# Tuning an antibody Fv against a TonB C-terminal domain protein

Our target is a bacterial TonB C-terminal domain-containing protein, or possibly one domain of it. The site we care about is mostly a face of beta strands, with a helix alongside.

Target sequence: MTNLALLPMPVPSKVRPYTLVAVFEVDEQGHAKLLHFNESKDASYNKKIRAMLAEIRFRPATKPDGTPVRDTTSIVAEARL

Starting Fv: VH: EVQLVESGGGLVKPGGSLRLSCAASGYTFRTEIMHWVRQAPGKGLEWIGYIFDKYKLKHYNEKFKTRFTISVDKAKNSAYLQMNSLRAEDTAVYYCTRLYTRFSGNSYWGQGTLVTVSS VL: DIQMTQSPSSLSASVGDRVTITCRASEDIDNDLAWYQQKPGKVPKLLIYDASKLQTGVPSRFSGTGSGTDYTLTISSLQPEDVATYFCQQNFYNDHTFGQGTKLEIK

Predicted starting complex, target first:
């Protein structure tokens, strides 16, 4: 499952261009844990990214019969020049 | 059961190149993050880089960024470490590994392959 | 770059002793820290993950504590088979940095 998100604003000029790809594991209850994201060049901005990622809500993946399952998903967000 | 098997190590002269391979069973490199780690004889562990092929993510320790390249062949379920411009200080056992995640203590290591860089 | 500093670099202790090894991160790593054991001639083995969670199959004499920048691995009663080098490793930042290692020997 892939979710779209907006980057924390303002995005520092030294970070641009930047495409955030963050990968989560989502449990059967919809609780999400961040597995990984491609850090930007700016350490302070990365802290803002982590704070935003902590707020994202997910619905769990399901089998065809509707049973929730643990699965991975990603979000993608872009800051162009 | 997860098994990771490194191969391709050996003796190489300074300035040479070598490609290490890591074959996996019970583990899928395309959909799982994988790391290369090395250990010089009698020394500590040194992280080289990772690849998360599904998401086209790679990241390298700055020390290796210009000389080493990590890739995945999804058809063969294999990962590679291409090493160029080798130096004596690159002599080490090289591991392909999945480091721990916050969800579980599952960590998988191969047995390592020895690279010796010497005249 | 995040630095992981282990202390001590080496340690000699007697069977039955309580052993403490510390690891300090240069920045807060939010408990995203692992401890590995590497016995002579073997590959590293995960002991502790997420700072304090014991990996399956690891004896209960091993424990991990800490938060923020300071973390501790404790062996409550040292056994002969615990002779190894111990490494901490952070997984919070993309540069998955290891500590330099602590060599543990029996007196």
């Amino acid at each position: 499952m892939t979710n779209l998100a907006l980057l924390p604003m303002p995005v520092p000029s030294k970070v641009r261009p930047y495409t955030l790809v963050a990968v989560f594991e989502v449990d059967e209850q919809g609780h999400a844990k961040l597995l990984h994201f491609n850090e930007s060049k700016d350490a302070s901005y990365n802290k803002k990214i982590r704070a935003m990622l902590a707020e994202i809500r997910f619905r769990p993946a399901t089998k065809p019969d509707g049973t929730p399952v643990r699965d991975t998903t990603s979000i993608v967000a872009e800051a162009r020049l | 059961e997860v098994q990771l098997v490194e191969s391709g190590g050996g003796l190489v002269k300074p300035g040479g190149s070598l490609r290490l391979s890591c074959a996996a069973s019970g583990y899928t490199f395309r959909t799982e993050i994988m790391h290369w780690v090395r250990q010089a004889p009698g020394k500590g562990l040194e992280w080289i880089g990772y690849i998360f092929d599904k998401y086209k993510l790679k990241h390298y320790n700055e020390k290796f960024k210009t000389r080493f390249t990590i890739s995945v062949d999804k058809a063969k379920n294999s990962a590679y470490l291409q090493m160029n411009s080798l130096r004596a200080e690159d002599t080490a056992v090289y591991y392909c590994t999945r480091l721990y995640t916050r969800f579980s203590g599952n960590s998988y290591w191969g047995q390592g392959t020895l690279v010796t860089v010497s005249s | 770059d995040i630095q992981m500093t282990q202390s001590p670099s080496s340690l000699s202790a007697s069977v039955g002793d309580r052993v403490t090894i510390t690891c300090r991160a240069s920045e807060d790593i939010d408990n995203d820290l692992a401890w590995y054991q590497q016995k002579p001639g073997k590959v590293p083995k995960l002991l502790i993950y997420d700072a304090s969670k014991l990996q399956t199959g690891v004896p209960s004499r091993f424990s991990g504590t800490g938060s923020g920048t300071d973390y501790t691995l404790t062996i409550s009663s040292l056994q002969p088979e615990d002779v190894a080098t111990y490494f901490c490793q952070q997984n919070f930042y993309n540069d998955h940095t290891f500590g330099q290692g602590t060599k543990l020997e029996i007196k």

Every structure here is modeled, and every binding outcome is a prediction drawn from those models rather than a measurement. Numbering is sequential along each chain. Antibody residues carry VH or VL, and the rest belong to the target.

At the start, CDR-H2 lies across V21, V23 and H36, CDR-H3 reaches L35, and CDR-L3 meets F37 and the helical R50. Each variant is made from the best design so far, the incumbent.

## VH Y50P

We begin in CDR-H2, where VH Y50 rests against H36 and hydrogen-bonds to it. The proline variant is predicted to be a far worse binder than the incumbent. It has no reliable pose to inspect, but proline gives up both ring and hydroxyl, and may also distort the backbone.

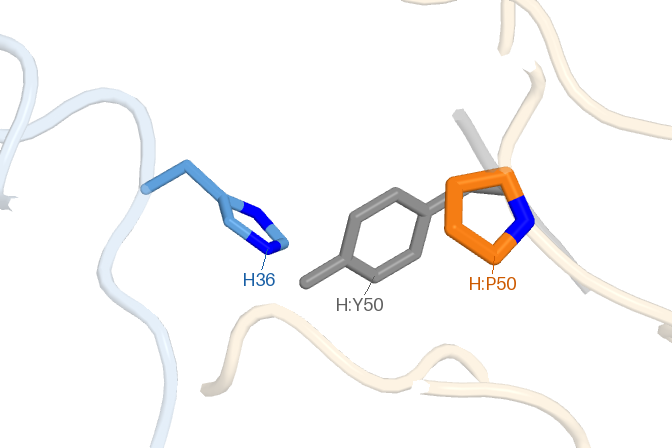
VH Y50P is overlaid on the earlier pose beside H36, with the old side chain gray, the new one orange and the target blue. Only one of the repeated predictions is pictured each time, with dashes for its possible hydrogen bonds; the text goes by what most predictions agree on, which may be fewer bonds.

## VH Y55N

Further along that loop, VH Y55 covers V21, V23 and S74. Asparagine here is predicted to reduce affinity. Its placement is uncertain, though a short amide is probably a poor partner for valines.

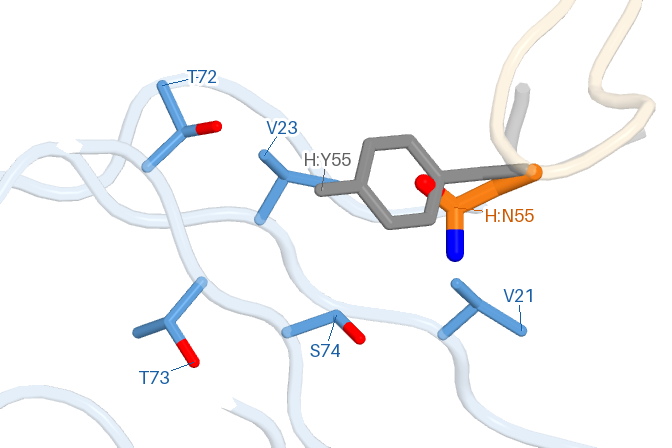
VH Y55N is overlaid on the earlier pose near V21, V23 and S74.

## VH F103M, VL F92S and VL N94S

VH F103 touches L35. VL F92 leans on R50 and hydrogen-bonds to it through its own backbone, while VL N94 bonds to the backbone of F37 and touches E39. Following these mutations, modeled binding is reduced. No dependable pose emerges. Lost aromatic surface may matter, but we cannot single out one mutation.

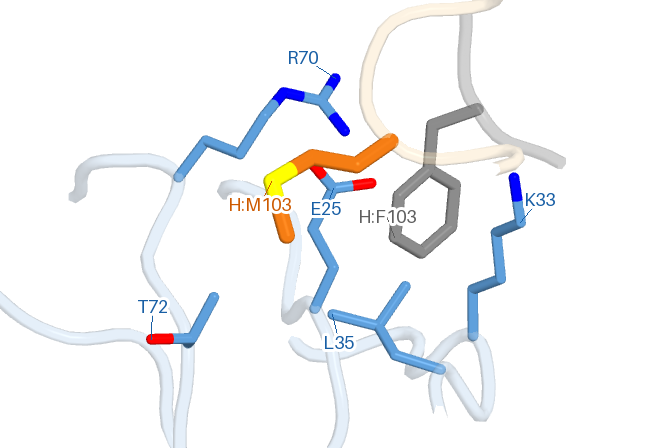
VH F103M appears with E25, K33, L35, R70 and T72.

## VH Y55E

Now glutamate replaces the tyrosine over V21, V23 and S74. In predicted binding, this variant is impaired. The geometry is unresolved, but holding a charge against nonpolar side chains is likely to be costly.

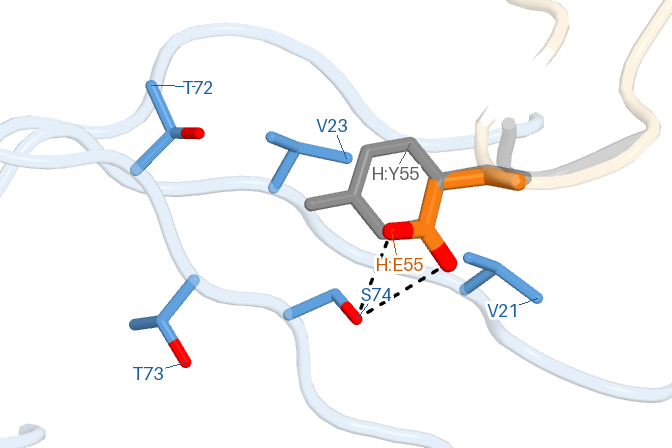
VH Y55E appears with V21, V23 and T72 through S74.

## VH Y50R, VH Y55R and VL N94S

Arginines replace the tyrosines on H36 and the valine patch, and serine replaces the asparagine bonded to F37. The computed result is weaker binding. We have no trustworthy pose and cannot separate the effects, though flexible, charged chains seem poor substitutes for flat rings here.

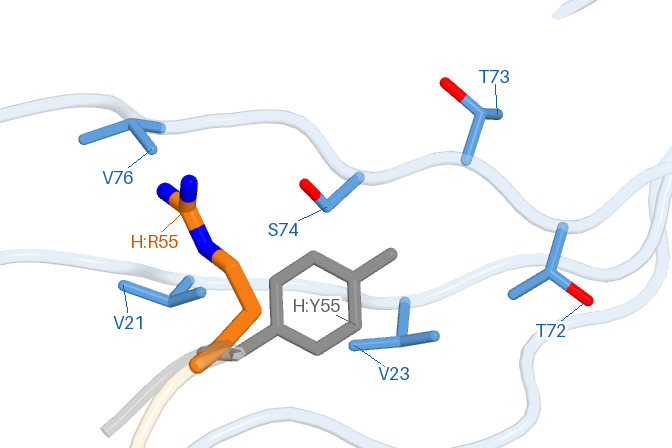
VH Y55R is shown near V21, V23, S74 and V76.

## VH Y55G

Glycine removes the side chain lying on V21, V23 and S74. This variant is expected to be a worse binder than the incumbent. Its pose is uncertain too, but amide, acid and glycine all fall short, which suggests that the tyrosine's broad surface matters.

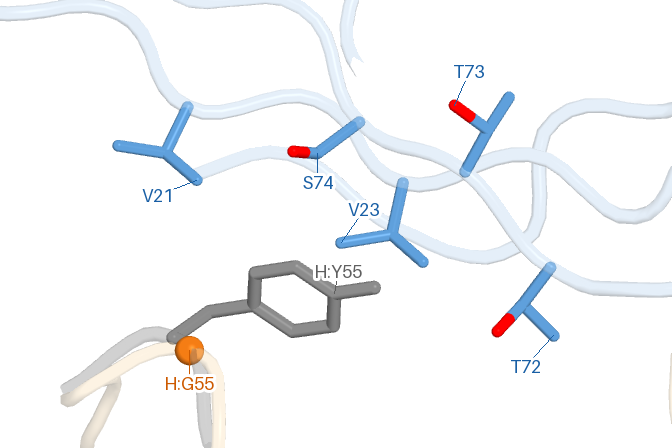
VH Y55G is overlaid on the earlier pose near V21, V23 and S74.

## VH T28D

VH T28, in CDR-H1, has no lasting contact with the target. Aspartate is predicted to roughly preserve affinity. It makes no steady contact either, yet the pose moves: VH F52 gains L35 and T72, and VH Y55 gains T72, while VH I33 leaves H36, VH L57 leaves V21 and VH F103 leaves L35. These exchanges may cancel out. The starting design remains the incumbent.

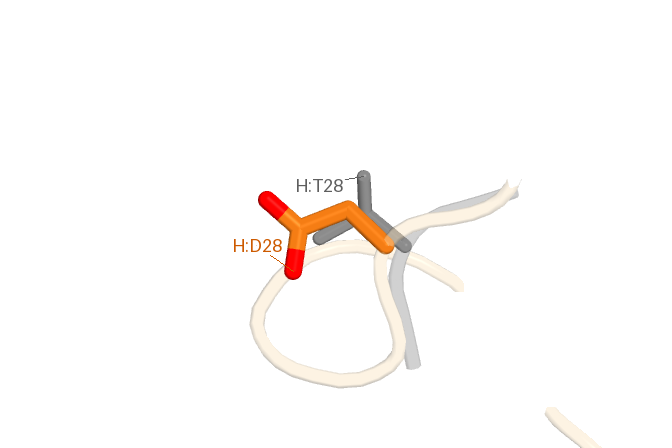
VH T28D is shown with the old binder overlaid on the new pose and no target residue near enough to draw.

## VL D32Y

VL D32, in CDR-L1, also lacks a steady partner on the target. Following its change to tyrosine, predicted binding is reduced. The variant cannot be placed with confidence, and the contacts do not explain the loss.

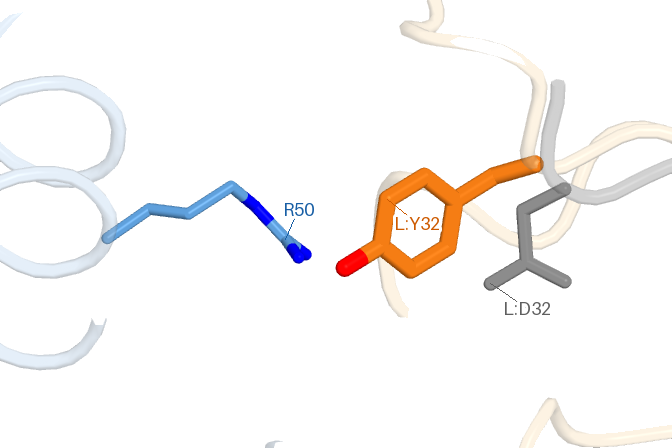
VL D32Y is shown with R50.

## VH Y50N

We return to the tyrosine that packs and hydrogen-bonds with H36, this time substituting asparagine. Modeled binding is impaired. With no firm pose, we can only infer that asparagine, although able to hydrogen-bond, lacks the necessary reach and surface.

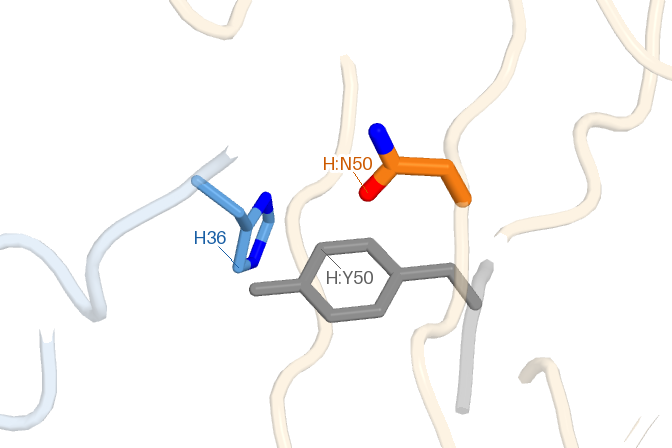
VH Y50N appears beside H36.

## VH I33F, VH R102S and VL I29V

VH I33 touches H36, VH R102 only grazes K33, and VL I29 has no steady target contact. The computed result is tighter binding, so this becomes the incumbent, with all three mutations carried forward.

VH F33 spans L35 as well as H36, VH S102 settles against K33, and VL V29 stays out of the interface. The pose shifts: VH Y55 bonds to the backbone of T73, VH L57 trades V21 for V23 and H36, and VL N94 loses E39. A broader ring on the strand and less positive charge beside K33 could both help, but neither is tested alone.

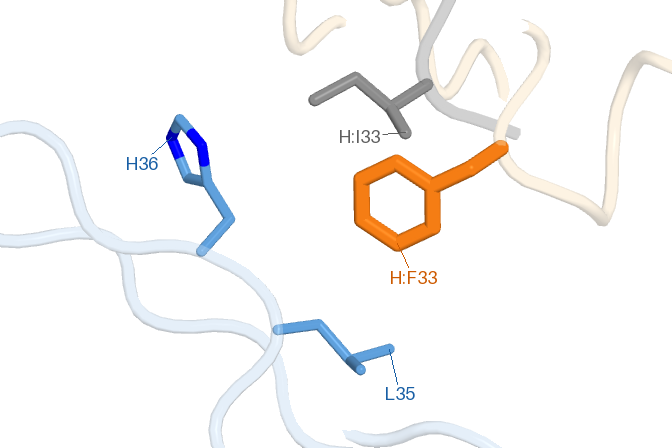
VH I33F appears with L35 and H36.

## VH Y50S, VH K54N and VH F103K

In the new incumbent, VH Y50 still holds H36, VH K54 hydrogen-bonds to T72, and VH F103 nestles among E25, D27, H31, A32, K33 and R70. The triple variant is predicted to be a far worse binder. It yields no convincing pose. Losing VH Y50 fits our earlier results, though the other mutations may contribute.

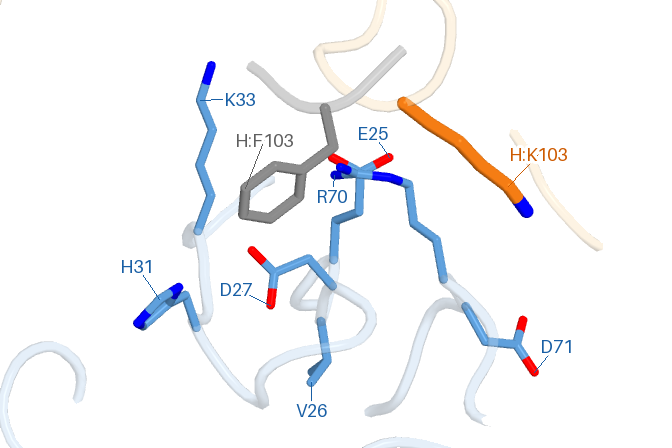
VH F103K is shown with E25, D27, H31, K33 and R70.

## VH L57V

VH L57 lies against V23 and H36, and valine shortens it by one carbon. This mutation is predicted to enhance affinity greatly, and the variant becomes the incumbent. VH V57 keeps the same partners, while over in CDR-H3, VH S102 gains a hydrogen bond to E25. Perhaps the compact side chain lets the loops seat better, although the contacts hardly explain so large a gain.

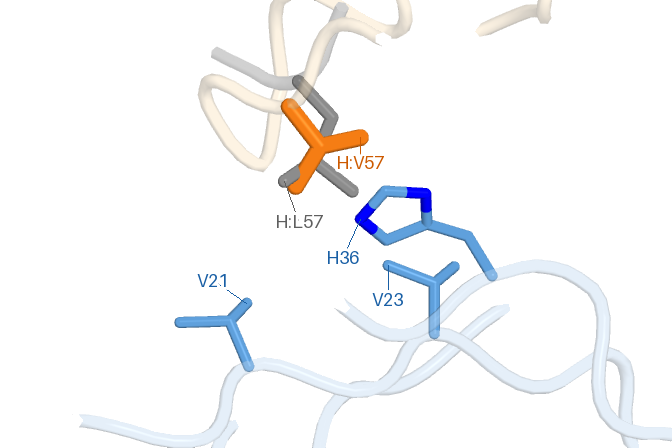
VH L57V appears with V21, V23 and H36.

## VH Y50G

Glycine now strips away the ring and hydroxyl that engage H36. Following this mutation, computed binding is reduced, and we keep the tyrosine. VH G50 makes no steady contact. Instead, VH H59 touches H36 and VL N94 hydrogen-bonds to it, while VH T101 meets E25 and VH S102 loses its bond there. Apparently these neighbors cannot make up for the tyrosine.

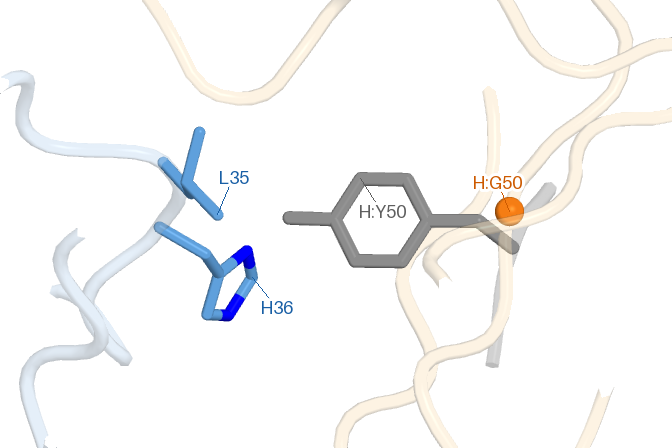
VH Y50G is shown with L35 and H36.

## VH F103Y

VH F103 now rests on E25 and bonds to it through its own backbone. With tyrosine here, predicted binding is essentially unchanged. VH Y103 keeps those contacts and adds packing and a backbone hydrogen bond with R70. The cost of shedding water may offset the additions. The incumbent stays.

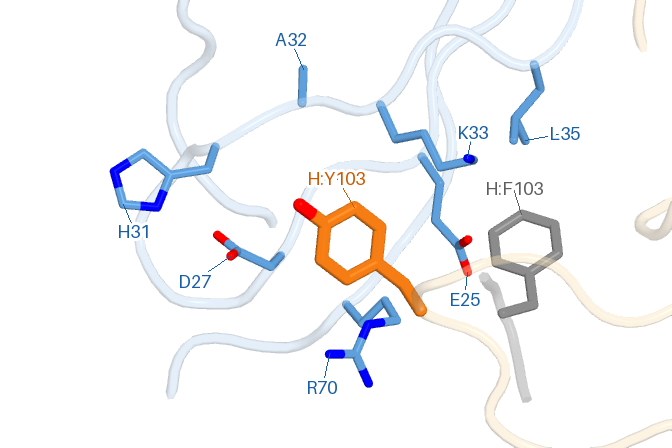
VH F103Y appears among E25, K33, L35 and R70.

## VL F92Y

VL F92 lies against R50, and tyrosine adds a hydroxyl to its ring. Computed binding is about the same, so we keep phenylalanine. VL Y92 retains the packing and makes a backbone hydrogen bond to R50. Either ring probably offers the arginine a similar surface.

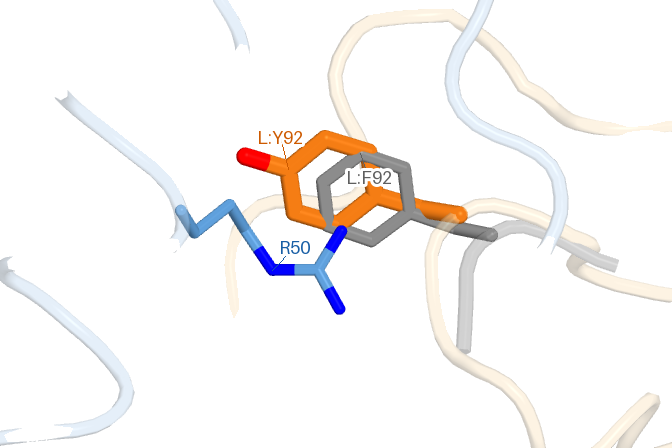
VL F92Y appears beside R50.

## The final design and what the target wants

The best design carries VH I33F, VH L57V, VH R102S and VL I29V. It is predicted to bind far better than the start, with a confidently modeled interface.

Final Fv: VH: EVQLVESGGGLVKPGGSLRLSCAASGYTFRTEFMHWVRQAPGKGLEWIGYIFDKYKVKHYNEKFKTRFTISVDKAKNSAYLQMNSLRAEDTAVYYCTRLYTSFSGNSYWGQGTLVTVSS VL: DIQMTQSPSSLSASVGDRVTITCRASEDVDNDLAWYQQKPGKVPKLLIYDASKLQTGVPSRFSGTGSGTDYTLTISSLQPEDVATYFCQQNFYNDHTFGQGTKLEIK

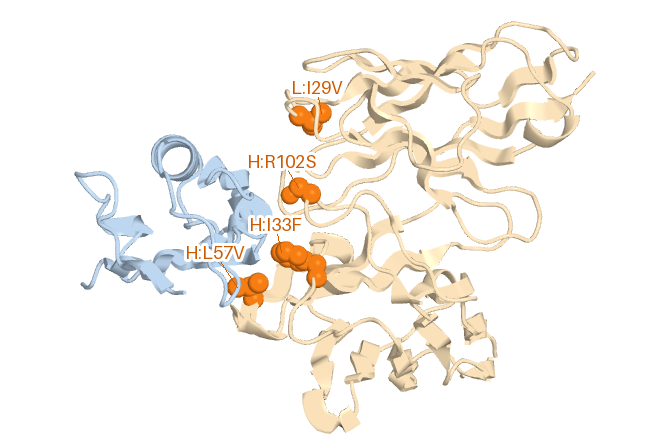
The final complex shows the target in pale blue, the binder in pale orange and the side chains changed from the start as orange spheres.

The predictions favor aromatic cover for the strand face. Keep VH Y50 for packing and hydrogen bonding with H36, and VH Y55 for lying over V23 and T72 through S74 while bonding to that strand's backbone. Around them, VH F52 covers V23 and T72, and VH F33 covers L35 and H36. At VH 57, compact valine is strongly favored over leucine.

Toward the charged edge, the favored design uses small polar residues: VH S102 bonds to E25, and VL D32 forms a salt bridge with K33. Remember that VH F33 and VH S102 arrive together with VL V29, so their separate worth is unknown. VL N94 holds the backbone of F37, VL F92 and VL Y93 lie against R50, and either phenylalanine or tyrosine serves at VH 103 and VL 92.

The predictions argue against small, charged or proline replacements for the CDR-H2 tyrosines, and against tyrosine at VL 32. They also caution us that added contacts alone need not mean tighter modeled binding.